# Nanobody variants against flagellar FliJ

The target is the flagellar FliJ protein from Sphingomonadaceae.

Target sequence: MNADRQRLVRLRRLEKIRAIAKQNAVLEAAQAESTLSQLKSLSDRTRQLAADYASRREMTDGAALHQVGNFISGLQAISRSTEGDAQRAQSIADAKQILLAAAERRRAAIEERATLQERMIAKASQTPALSGRRTSGTGLE

Starting nanobody, numbered sequentially along the chain: QLQLVESGGGLVQAGGSMRLSCAASRNIGDDVVGWHRQAPGKQRELVAKIYGGITRYADSVKGRFTISRDNTKNTVYLQMNSLKVEDTAVYYCAALDLEEEALYWGQGTQVTVSS

Predicted structure:
């Protein structure tokens, strides 16, 4: 195996390493998107529930208003907190997508280099072989 | 129906630590569980919240308080470190049951931080 083929072996090994790194970034981005979806759903649900109970508060007499007020204020606090959680989860998901794009760029760059090296090896082998060989064999062309 | 019982409150010097417990009558691992506090003359405020593996804190306690859950004991904890006089309040545990769409409250536990 000559130096050019040894270089191709090293490039393909690096390509596999970067494919694994990209796959990990895919998993992390998927987990972050799942957390964001869950928190957005919770935020929407708690906001709607708080709005529904605020409507009931307008119909409640004075004696029951204290108990309804504590329920509504507690639920509104949870809703606002969950909206903040969703905003933080959005930032994390965005960051994971940026890291995934970077990991894919690194993987694609090595794939391109390995492909070019493979074509150079095939062209050099095909050029000497075509000057003295029929078309049977490795299927060059 | 869900019953919540807070415990662990009391008197503590500023700079000290205290852990509150909220024992539930059923598993609350799928509920949104929070600690709220109410100082004299003030509105009740959310201090810490846990939902699944996600926790959140009010800015005034961030870095000092930690909420955690032990589902084998149906209990949520609030670890309070570096306590300040401003942390003096009645602390309430609350659980939002998303399936029944109901918010349950404990009776509260007094925390008093002396200077």
């Amino acid at each position: 195996m000559n130096a050019d083929r040894q270089r191709l072996v090293r490039l393909r090994r690096l390509e596999k390493i970067r494919a694994i790194a990209k796959q990990n970034a895919v998993l992390e981005a998927a987990q972050a998107e799942s957390t964001l979806s869950q928190l957005k759903s919770l935020s929407d649900r708690t906001r709607q529930l708080a709005a529904d109970y605020a409507s009931r508060r307008e119909m409640t007499d004075g004696a029951a208003l204290h108990q309804v007020g504590n329920f509504i204020s507690g639920l509104q606090a949870i809703s606002r907190s969950t909206e903040g959680d969703a905003q933080r989860a959005q930032s994390i998901a965005d960051a994971k997508q940026i890291l995934l794009a970077a990991a894919e760029r690194r993987r694609a760059a090595i794939e391109e280099r390995a492909t070019l090296q493979e074509r150079m090896i095939a062209k050099a082998s095909q050029t000497p072989a075509l000057s003295g060989r029929r078309t049977s064999g490795t299927g060059l062309e | 129906q869900l019953q919540l019982v807070e415990s662990g409150g009391g008197l503590v010097q500023a700079g000290g630590s205290m852990r509150l417990s909220c024992a539930a009558s059923r598993n609350i691992g799928d509920d949104v569980v929070g600690w709220h506090r109410q100082a004299p003359g003030k509105q009740r405020e959310l201090v810490a919240k846990i939902y699944g593996g996600i926790t959140r804190y009010a800015d005034s306690v961030k870095g000092r308080f930690t909420i955690s859950r032990d589902n084998t004991k149906n209990t949520v904890y609030l670890q309070m470190n570096s306590l300040k006089v401003e942390d003096t309040a009645v602390y309430y545990c609350a659980a939002l049951d998303l399936e029944e769409e109901a918010l349950y409250w404990g009776q509260g536990t007094q925390v008093t931080v002396s200077s």

All structures and binding outcomes here are predictions drawn from a modeled interface, not measurements.

## Design 1: K49L

Does the K49L variant hold on to the target more tightly than the starting design?

Prediction: Seemingly not; its grip loosens. In the binder's CDR2, K49 hydrogen-bonds to target S81 and T82 and forms a salt bridge with target D85. Leucine's side chain can do neither, which may be why the variant cannot be placed reliably on FliJ. The starting design remains the incumbent, the best so far.

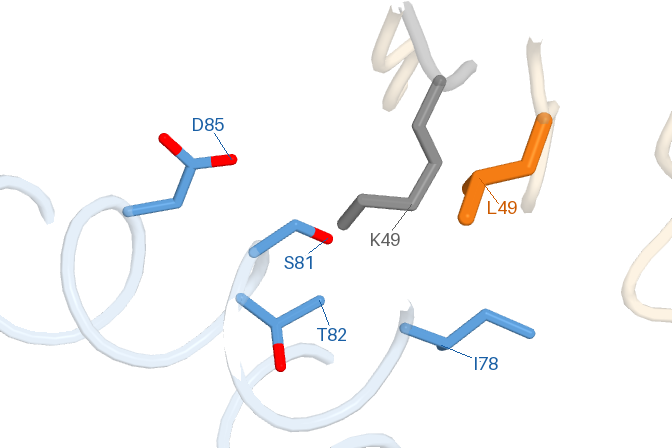
K49L with target I78, S81, T82 and D85, showing the old side chain in gray, the new in orange and target residues in blue. Dashes in these pictures mark polar contacts in a single prediction; some don't hold up in repeat predictions, and the text doesn't count them.

## Design 2: L98V

Would the L98V variant bind the target less well than the incumbent?

Prediction: No, about as well. In CDR3, binder L98 rests against target L42 and makes a backbone hydrogen bond to target R45. Valine lacks that bond but packs against both residues, apparently an even trade. The incumbent keeps leucine.

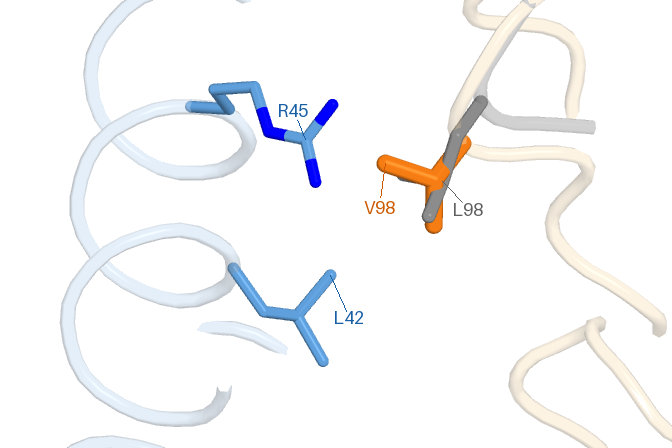
L98V beside target L42 and R45.

## Design 3: K49Y

Does K49Y reduce the binder's affinity for the target?

Prediction: Yes, it reduces it. Tyrosine offers a hydroxyl group but lacks the positive charge that pairs lysine with target D85. No convincing bound arrangement emerges, so blaming the lost charge is an inference. Lysine stays.

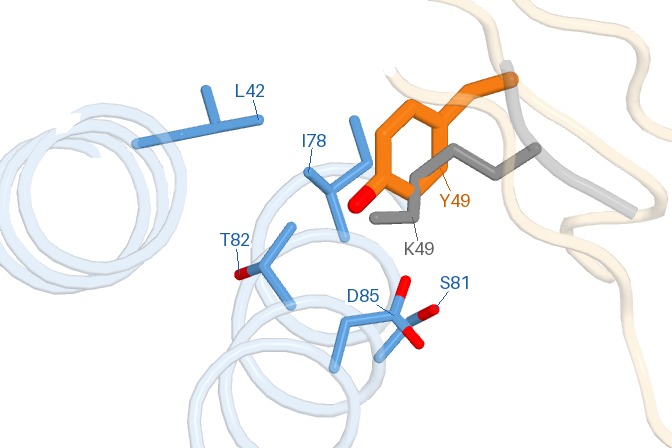
K49Y with target L42, I78, S81, T82 and D85.

## Design 4: E101V

What binding outcome is expected for E101V relative to the incumbent?

Prediction: Likely impaired. Binder E101, in CDR3, lies against target L49. Valine might seem a natural partner for leucine, yet the variant's placement is uncertain, and that contact does not explain the loss. The swap is dropped.

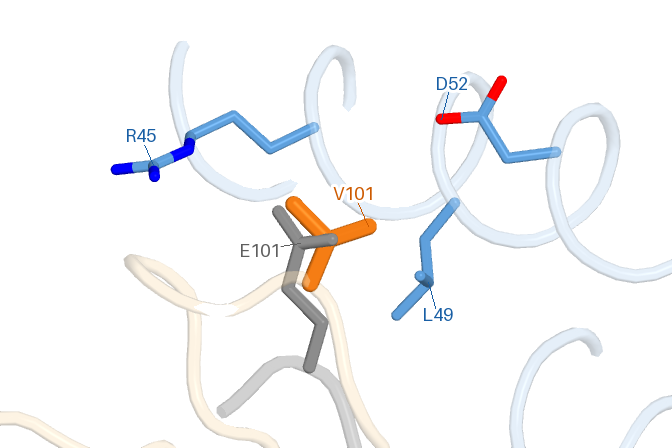
E101V near target R45, L49 and D52.

## Design 5: G52N

Does the G52N variant hold on to the target more tightly than the incumbent?

Prediction: Seemingly yes. Binder G52, in CDR2, has no side chain and makes no lasting contact with FliJ. Asparagine hydrogen-bonds to target Q38. Both residues carry amides that can donate and accept hydrogen bonds, so the pairing plausibly explains the gain. The G52N design becomes the incumbent.

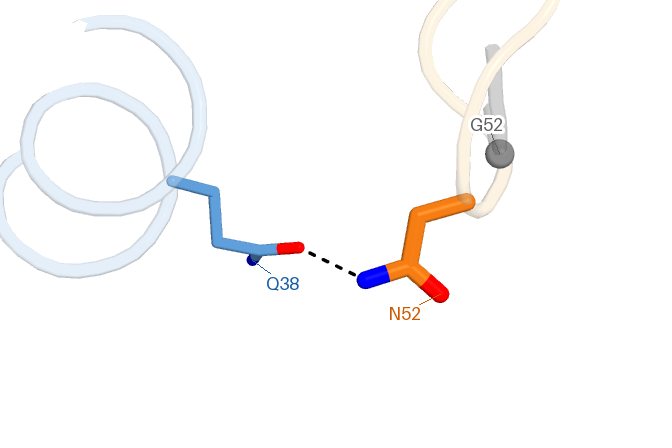
G52N beside target Q38.

## Design 6: K49T

Would the K49T variant bind the target less well than the new incumbent?

Prediction: Yes, far less well. Threonine is polar but uncharged, and probably too short to reproduce lysine's links to target T82 and D85. The model finds no dependable fit for this variant, and lysine is retained.

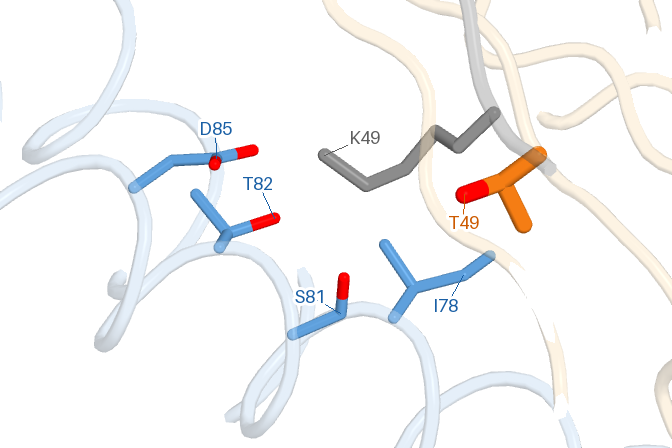
K49T with target I78, S81, T82 and D85.

## Design 7: I54T

Does I54T reduce the binder's affinity for the target?

Prediction: Yes, it lowers it. Binder I54, in CDR2, nestles against target T35 and L39, whereas threonine only grazes target L39 and D85. The smaller, more polar side chain seems to cover this patch poorly. Isoleucine stays.

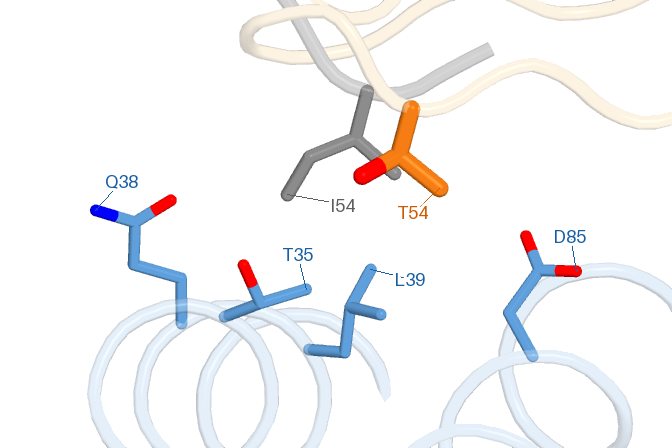
I54T among target T35, Q38, L39 and D85.

## Design 8: K49Y

How is K49Y expected to compare with the incumbent, now that both carry G52N?

Prediction: Binding is likely much impaired. Tyrosine packs against target L42 and T82, and binder I54 gains contact with target Q38. However, lysine's hydrogen bond to target T82 and salt bridge with D85 are gone, and the new packing apparently cannot replace them. The incumbent stands.

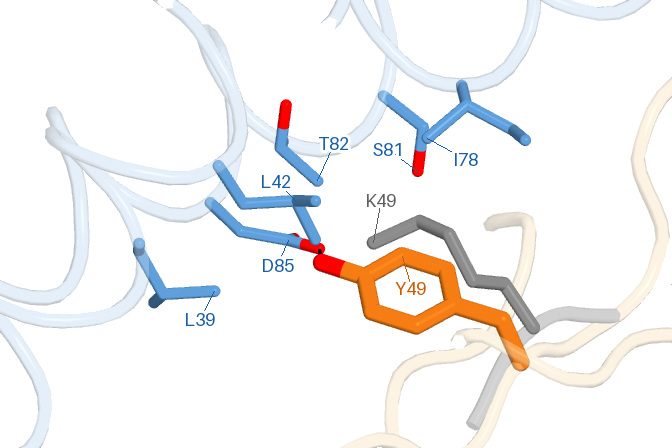
K49Y with target L39, L42, I78, S81, T82 and D85.

## Design 9: L103V

Does the L103V variant grip the target more tightly than the incumbent?

Prediction: Seemingly not; its hold weakens. Binder L103, in CDR3, covers a nonpolar patch formed by target F71, G74 and L75. Valine, one carbon shorter, loses these contacts and merely brushes target Y53, suggesting that reach matters here. Leucine is kept.

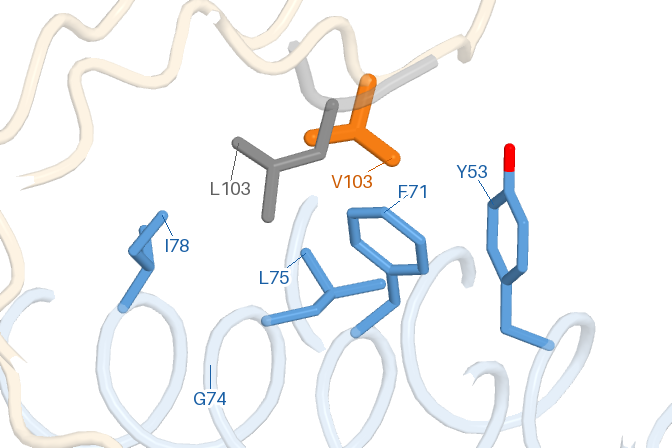
L103V with target Y53, F71, G74, L75 and I78.

## Design 10: E101D

Would the E101D variant bind the target less well than the incumbent?

Prediction: Yes, less well. In this incumbent, binder E101 touches target L49 and also makes a backbone hydrogen bond to target Y53. Aspartate keeps the packing and forms a salt bridge with target R45, but loses the hydrogen bond. Negative charge alone appears insufficient, and glutamate stays.

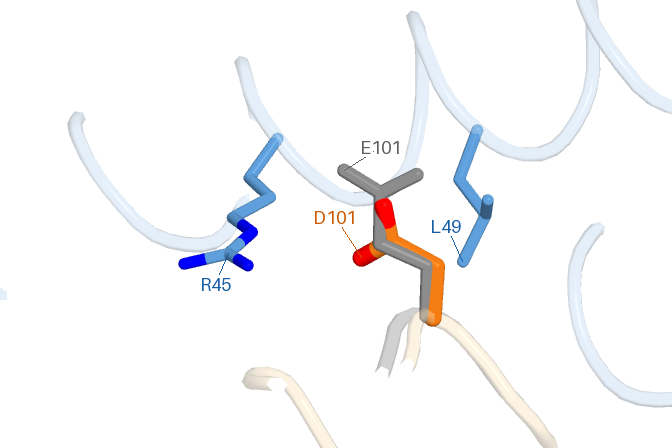
E101D beside target R45 and L49.

## Design 11: E101K

Does E101K reduce the binder's affinity for the target?

Prediction: Yes, it reduces it. Lysine still lies against target L49, but the backbone bond to target Y53 disappears again. A positive charge may also be unwelcome near target R45, although that could not explain the valine or aspartate results. The swap is set aside.

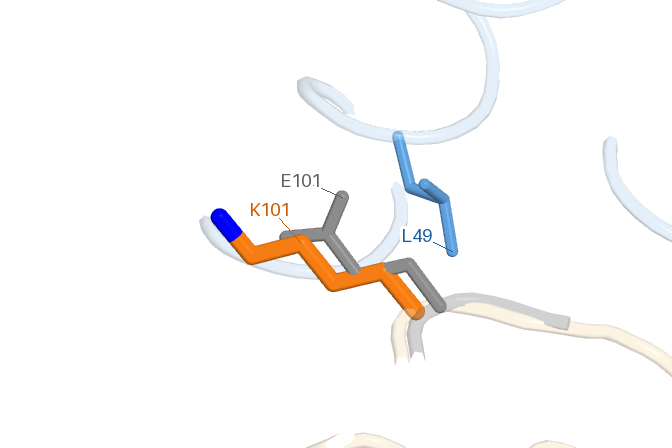
E101K beside target L49.

## Design 12: L96K

What binding outcome is expected for L96K relative to the incumbent?

Prediction: Likely severely impaired. Binder L96, in CDR3, sits among the hydrophobic target residues L49, L75 and I78. With lysine, the binder has no trustworthy docked position. Burying a charge among these side chains would probably be costly, since they cannot replace the water it sheds. Leucine remains.

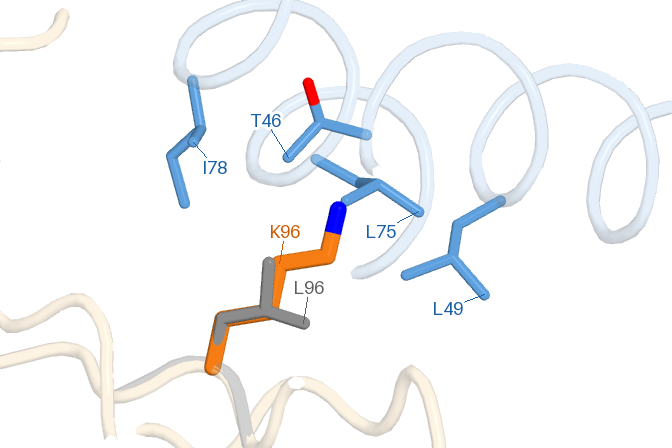
L96K laid onto the incumbent's pose, with target T46, L49, L75 and I78.

## Design 13: E101L

Does the E101L variant hold on to the target more tightly than the incumbent?

Prediction: Seemingly not; its grip loosens. Leucine preserves the contact with target L49 but not the backbone bond to target Y53. Acidic, basic and nonpolar replacements all fall short, so glutamate's combination of length and charge may help position the loop. The incumbent is unchanged.

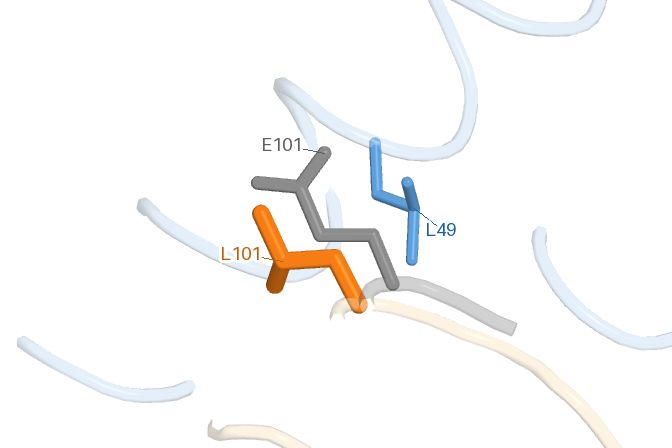
E101L next to target L49.

## Design 14: R56S

Would the R56S variant bind the target less well than the incumbent?

Prediction: No, it would bind better. Binder R56, in CDR2, forms a salt bridge with target D85 but also presses against the positively charged target R88. Serine instead hydrogen-bonds to target S81 and D85, and relief from repulsion plausibly outweighs the lost salt bridge.

Nearby, the binder's framework residue L46 gains contact with target I78, while binder K49 shifts its packing from target S81 to I78 and T82. The incumbent is now G52N+R56S.

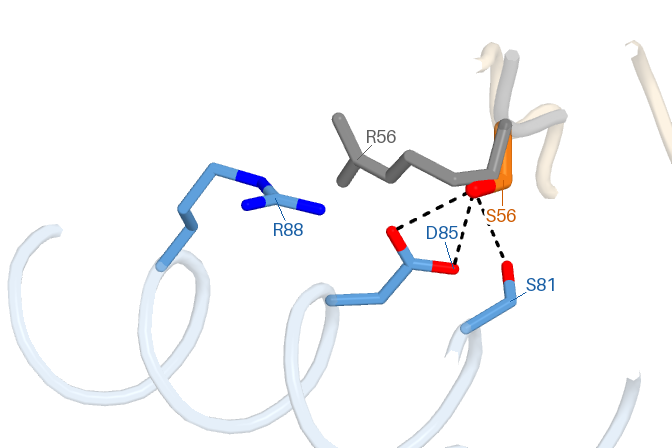
R56S with target S81, D85 and R88.

## Design 15: S56K

Does S56K reduce the new incumbent's affinity for the target?

Prediction: Yes, it reduces it sharply. Lysine trades serine's hydrogen bonds for a salt bridge with target D85 and puts positive charge back beside target R88. Binder L46 and K49 also lose their contacts with target I78. Together with arginine's result, this suggests that a long, positive side chain fits poorly here. Serine stays.

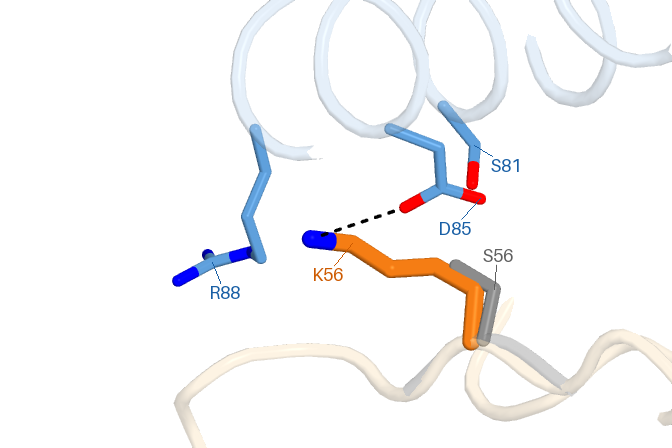
S56K with target S81, D85 and R88.

## What FliJ wants from a binder

The best design overall is G52N+R56S. It is predicted to bind far better than the start, with moderate confidence in its modeled interface.

Final sequence: QLQLVESGGGLVQAGGSMRLSCAASRNIGDDVVGWHRQAPGKQRELVAKIYNGITSYADSVKGRFTISRDNTKNTVYLQMNSLKVEDTAVYYCAALDLEEEALYWGQGTQVTVSS

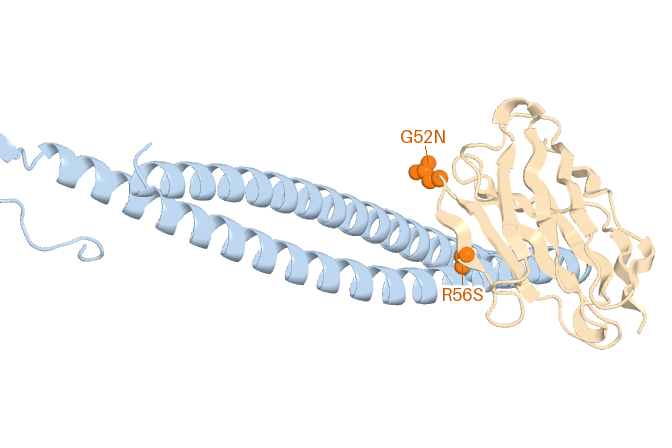
The final complex, with the target in pale blue, the binder in pale orange and the G52N+R56S side chains as orange spheres.

Along FliJ's helices, the predictions favor specific polar pairings from the binder's CDR2: K49 for target S81, T82 and D85, N52 for target Q38, and a small, neutral S56 for target S81 and D85. Placement of charge matters. Binder positions 49 and 56 can both reach target D85, but positive charge is favored at 49 and disfavored at 56, beside target R88.

They also favor hydrophobic side chains with enough reach: binder I54 against target T35 and L39, binder L96 against target L75 and I78, and binder L103 against target F71 and G74. Binder position 98 accepts leucine or valine. Position 101 prefers glutamate, which in the final model combines packing against target L49, a backbone bond to Y53 and a salt bridge with R45.

The predictions argue against replacing binder K49 or E101, shrinking I54 or L103, and putting lysine into the hydrophobic contact at position 96.